Q: Which surface of the target, an AraC family transcriptional regulator from Chitinophagaceae, does this minibinder cover?

A: Mainly one helix near the N-terminus, where hydrophobic side chains lie between arginines at one end and a glutamate at the other. The structures and binding effects here are all computed, not measured.

Q: The target sequence is MKVFVRNMVCARCRLFVMAQLEALGLPFSEVGIGHANLRDPVTPAQLYALNERLEKAGLELAGDGTTVLVDQVRAAVLETIQGQAGTGGLKFSSFLAQRLGYDYSYLSHLFVSRVGTTIEHFYISEKIRKVKELLIREHLSLTEIADRMNYCSVQHLSTQFKKVTGVTPSQYKARISGRAAHHRP

The starting binder, with two helices, is NTYEEERRLRGYIAQTIEPATIIVRSRLRRGAPLEAVREVIEEAARVIRNLIRQIEEVRRERARQ

Folding the sequences together gives this model.
């Protein structure tokens, strides 16, 4: 029996769900992002008990797989940006479609309807957020950041960064350095 | 602020340890193969190492402010 779980967007959520299933004595074969595969049918009382435990951590049982599909898209985007998974040379849209088993057009429509922005805008925004972290946190050149984040060039990175943030990466870094100097304890 | 962020990340380590402990104890009690216990420990360790790395990054950011 497959159950669907909303708001599972991180690796520690898998361990949390596994622990709740163990504590309730519900045998399972797999817990993945957005779902658990139970070995046996479960009663409504067991589902209620599971859902109460999930809600304490901001998770909840969902009625079907489409209600968690947005969470699965978000998780795939974040994993790709964090470097945990490569796309294997596929365009990101083809990667998502292959990984999730839905055509990209369907995923895109669902994501816009539930999130209010496109998958592409979400992906670009999260890439730029990671670039900001790398600019602040590590002494990396723009060339090194572009390579790590799979931009074709520093120019491509700078153009997209400016489009999203309104300033170039160099301007952003200078602004942050100026602020750090003025707010030194 | 970076102090609140670090506190949150430290809380996530506890939120990883607690469920991992529950699973390990349950599997040992059931007499599950030791590989099934090792797999949970290894997954929890991977999650915790990533959280520790994030805390170190937050601390470096704080030191630059």
């Amino acid at each position: 029996m497959k159950v669907f779980v909303r708001n599972m967007v991180c690796a520690r959520c898998r361990l949390f769900v596994m622990a709740q299933l163990e504590a309730l004595g519900l045998p399972f074969s797999e817990v993945g992002i957005g779902h658990a595969n139970l070995r046996d049918p479960v009663t409504p009382a067991q589902l209620y008990a599971l859902n109460e435990r999930l809600e304490k951590a901001g998770l909840e049982l969902a009625g079907d797989g489409t209600t968690v599909l947005v969470d699965q898209v978000r998780a795939a985007v974040l994993e790709t940006i964090q470097g945990q998974a490569g796309t294997g040379g596929l365009k990101f849209s083809s990667f998502l479609a292959q990984r999730l088993g839905y055509d990209y057009s369907y995923l895109s429509h669902l994501f816009v309807s539930r999130v209010g922005t496109t998958i592409e805008h979400f992906y670009i925004s999260e890439k730029i957020r990671k670039v900001k972290e790398l600019l602040i946190r590590e002494h990396l050149s723009l060339t090194e950041i572009a390579d790590r984040m799979n931009y074709c060039s520093v120019q491509h990175l700078s153009t997209q960064f400016k489009k999203v943030t309104g300033v170039t990466p160099s301007q952003y870094k200078a602004r942050i350095s100026g602020r750090a100097a003025h707010h030194r304890p | 602020n970076t102090y609140e962020e670090e506190r949150r990340l430290r809380g996530y380590i506890a939120q990883t340890i607690e469920p991992a402990t529950i699973i390990v104890r349950s599997r040992l009690r059931r007499g599950a193969p030791l590989e099934a216990v090792r797999e949970v420990i290894e997954e929890a360790a991977r999650v915790i190492r990533n959280l520790i790395r994030q805390i170190e990054e937050v601390r470096r950011e704080r030191a630059r402010q």

The first trial is I22->M/I23->F. In the binder's first helix, I22 rests on target A19, and I23 on target L15, M18, A19 and E22. How does the variant compare with the starting design, our reference?

A: Its predicted binding falls far short, and no reliable bound arrangement emerges. The longer methionine and bulkier phenylalanine may not fit against the target helix, though neither is tested alone.

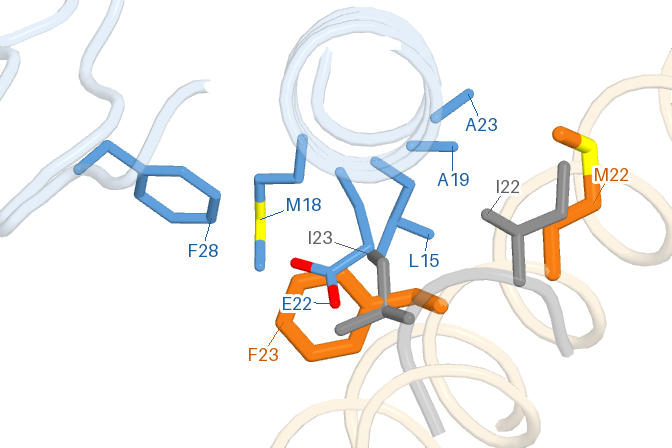
Binder I22->M/I23->F near target L15, M18, A19 and E22, with old side chains gray, new ones orange and target residues blue. Dashes in these pictures mark polar contacts in a single prediction; the text counts only contacts that most of the models share.

Q: Binder Y12 lies against target R12, and binder P19 against target L15 and F16. Is Y12->N/P19->I worse at binding?

A: Yes, it is predicted to be far worse, again without a dependable pose. Losing the aromatic ring or crowding position 19 could be responsible.

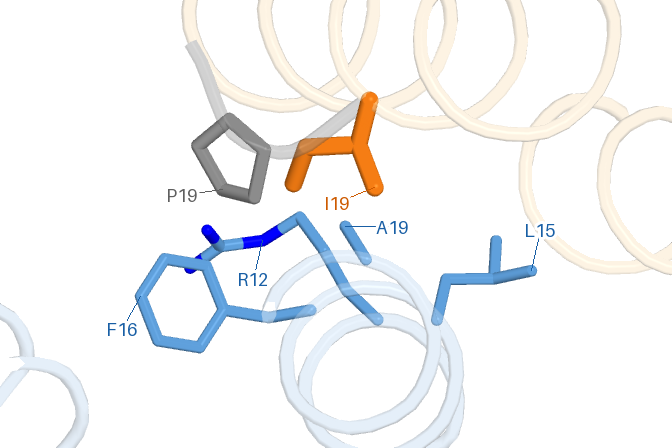
Binder P19->I near target R12, L15, F16 and A19.

Q: Binder R27 forms a salt bridge with target E22, while binder A36, in the second helix, has no lasting contact. Would R27->Y/A36->K help or hurt?

A: It is predicted to help, and becomes the reference. Y27 lies against target E22, binder E43 gains packing with target R14, and K36 makes no lasting contact. The ring may cover this edge better than a flexible arginine, but the credit belongs to the pair.

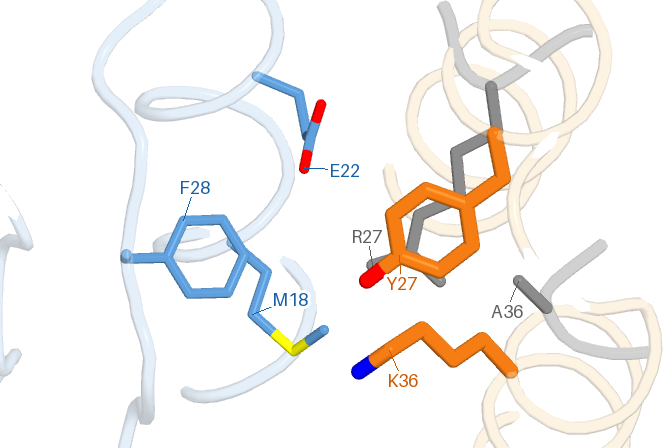
Binder R27->Y/A36->K, with target M18, E22 and F28.

Q: Binder Y12 touches target R12. Binder E43, in the second helix, pairs with the charge of target R14 and presses against both it and L15. Is binding lower or higher after Y12->V/E43->A?

A: Much lower, by prediction, with no convincing placement on the target. Removing both a ring and a salt bridge leaves the cause uncertain.

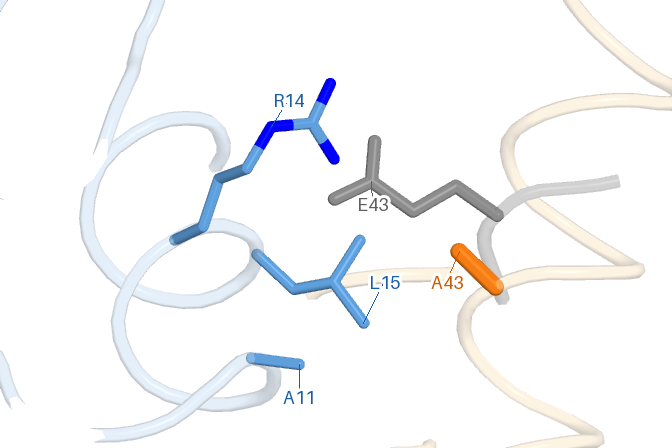
Binder E43->A near target A11, R14 and L15.

Q: Does E43->H, replacing that same partner of target R14 and L15, make a weaker binder?

A: Yes, a far weaker one in the model. Histidine touches target L15 and hydrogen-bonds to the backbone of A11, but the salt bridge disappears, as does binder V47's contact with target R12. A mostly neutral ring apparently cannot replace the carboxylate.

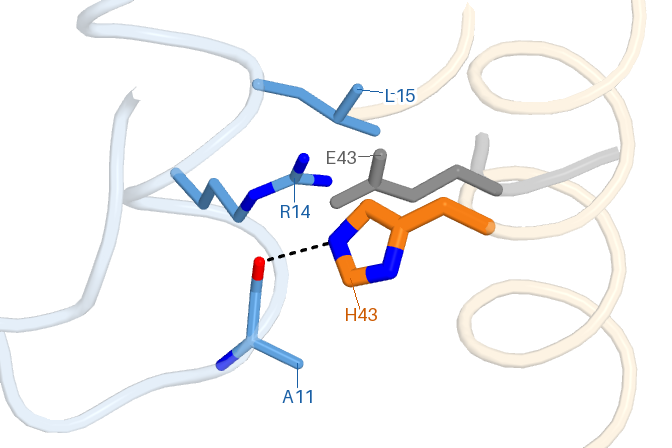
Binder E43->H beside target A11, R14 and L15.

Q: Binder V58, late in the second helix, has no regular contact with the target. How does V58->D compare with the reference?

A: Its computed binding falls far below. D58 makes no regular contact either, yet packing is lost between binder E43 and target R14, and between binder V47 and target R12. Local contacts don't explain this; aspartate's poor helix propensity might.

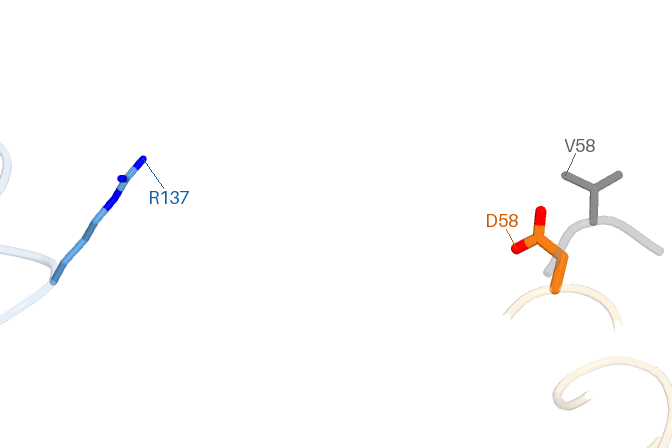
Binder V58->D, with target R137.

Q: Binder E43 engages target R14 and L15, and its neighbor A44 only grazes L15. Is E43->D/A44->G worse at binding?

A: Yes, far worse in the prediction. D43 keeps the salt bridge but loses the packing, G44 still grazes target L15, and binder V47 loses target R12. Aspartate may be too short, or glycine may loosen the helix.

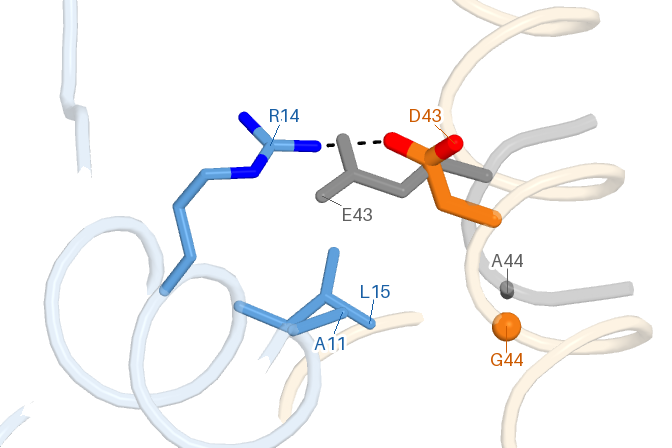
Binder E43->D/A44->G beside target A11, R14 and L15.

Q: Would E43->A alone, at the same contact with target R14 and L15, help or hurt?

A: It is expected to hurt badly. Alanine scarcely reaches either residue, and this mutation could suffice to explain the loss with Y12->V/E43->A. Together, these variants suggest that position 43 needs both glutamate's charge and its length.

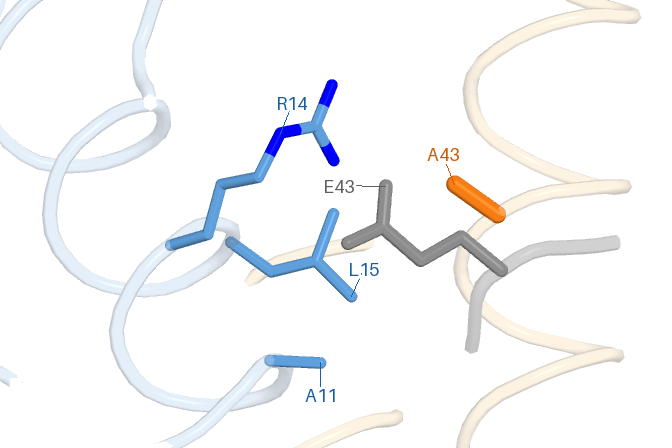
Binder E43->A facing target A11, R14 and L15.

Q: Binder P19 sits against target L15 and F16. Is binding lower or higher after P19->S?

A: Higher, as modelled, and this becomes the reference. S19 keeps target L15, while binder Q15 picks up target F16. Binder E43 loses its packing on target R14 but retains the salt bridge. Serine probably relieves proline's disruption of the helix while staying small, unlike the isoleucine tried earlier.

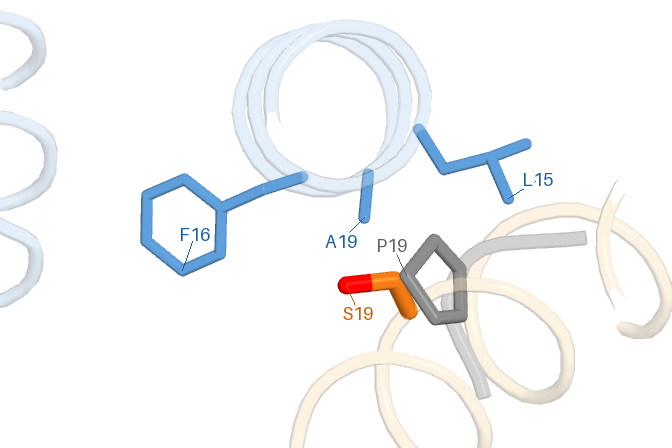
Binder P19->S near target L15, F16 and A19.

Q: Binder V47, in the second helix, nestles against target A11 and R12. Does V47->F make a weaker binder?

A: Yes, it is predicted to be weaker. Phenylalanine keeps both contacts and adds target L15, but binder R53 now sits near the like charge of target R137. The ring may shift the helix unfavorably, so extra contact need not mean better fit.

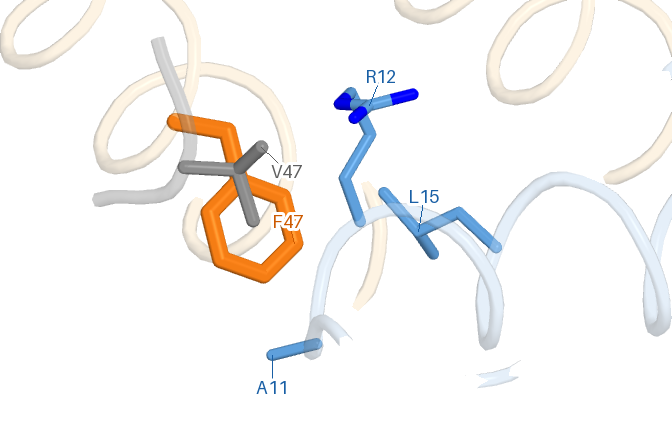
Binder V47->F beside target A11, R12 and L15.

Q: Binder A45 makes no persistent contact with the target. How does A45->G compare?

A: It matches the reference closely in predicted binding, so the reference stays. G45 makes none either, and the helix seems to tolerate glycine here.

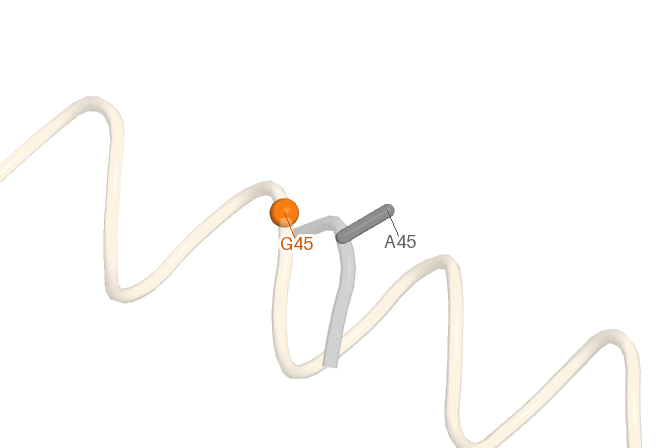
Binder A45->G, with no target residue close enough to draw.

Q: Binder Y12 leans on target R12, while binder E35 has no stable contact. Is Y12->Q/E35->Q worse at binding?

A: No, it is computed to be about equivalent, and is not kept. Q12 still leans on target R12, and Q35 stays uninvolved. A long polar side chain can apparently stand in for the ring.

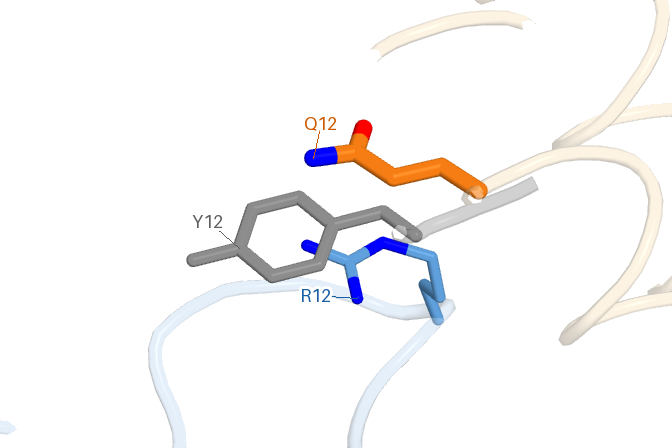
Binder Y12->Q next to target R12.

Q: Neither binder R29 nor E35 touches the target consistently. Would R29->A/E35->Q help or hurt?

A: Neither, really, according to the prediction. The replacements also stay out of the interface, which probably explains it. The reference is unchanged.

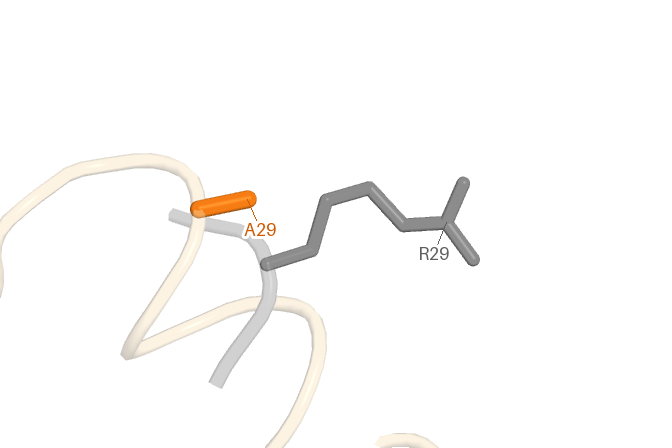
Binder R29->A, with no target residue within drawing range.

Q: Binder E57 forms a salt bridge with target R137 in the starting design, but has no steady contact in the reference. Is binding lower or higher after E57->A?

A: Essentially the same in the model, so it is not carried forward. Binder A57 touches target R137, but this peripheral contact seems to add little.

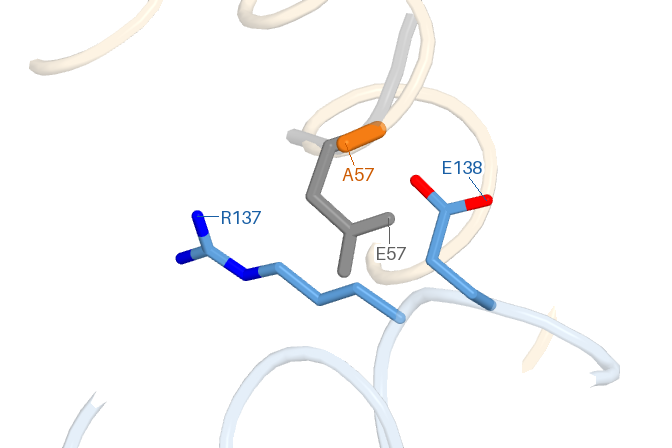
Binder E57->A near target R137 and E138, with the old binder laid onto the new pose.

Q: Binder R10 and R29, both in the first helix, lack lasting target contacts. Does R10->Q/R29->A make a weaker binder?

A: Not weaker, just about equivalent in predicted binding, and the reference stands. Neither replacement engages the target. Binder R53 comes near target R137, as with V47->F, so that repulsion alone seems unlikely to explain the phenylalanine result.

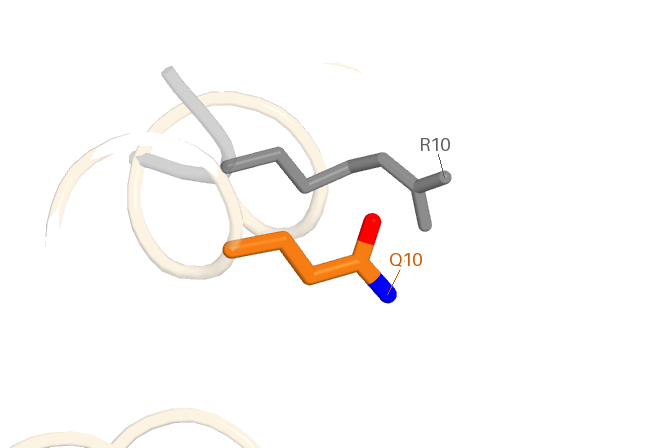
Binder R10->Q, with no target residue near enough to show.

Q: Which design is best overall?

A: The one carrying P19->S/R27->Y/A36->K. It is predicted to bind far better than the start, with a confidently modelled interface.

Its sequence is NTYEEERRLRGYIAQTIESATIIVRSYLRRGAPLEKVREVIEEAARVIRNLIRQIEEVRRERARQ

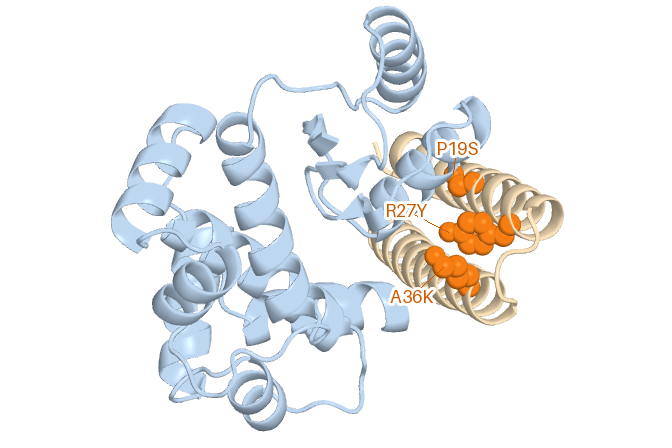
The final complex, with the target pale blue, the binder pale orange and side chains that differ from the start as orange spheres.

Q: What does this target want from a binder?

A: The predictions favor compact hydrophobic side chains along its helix: binder I22 and I23 over target L15, M18 and A19, and binder V47 against target A11 and R12. Binder position 43 favors glutamate, which both pairs with target R14 and reaches L15.

At binder position 19, small serine is favored over proline, with binder Q15 covering target F16 and hydrogen-bonding to target R12. Binder position 12 accepts tyrosine or glutamine. Around target E22, the favored design has a hydrogen bond from binder S26, a salt bridge from R30 and packing from Y27, which arrives together with K36.

The predictions argue against enlarging binder positions 22 and 23 together, phenylalanine at 47, shortening or neutralizing E43, and aspartate at 58, even though that position makes no steady contact with the target.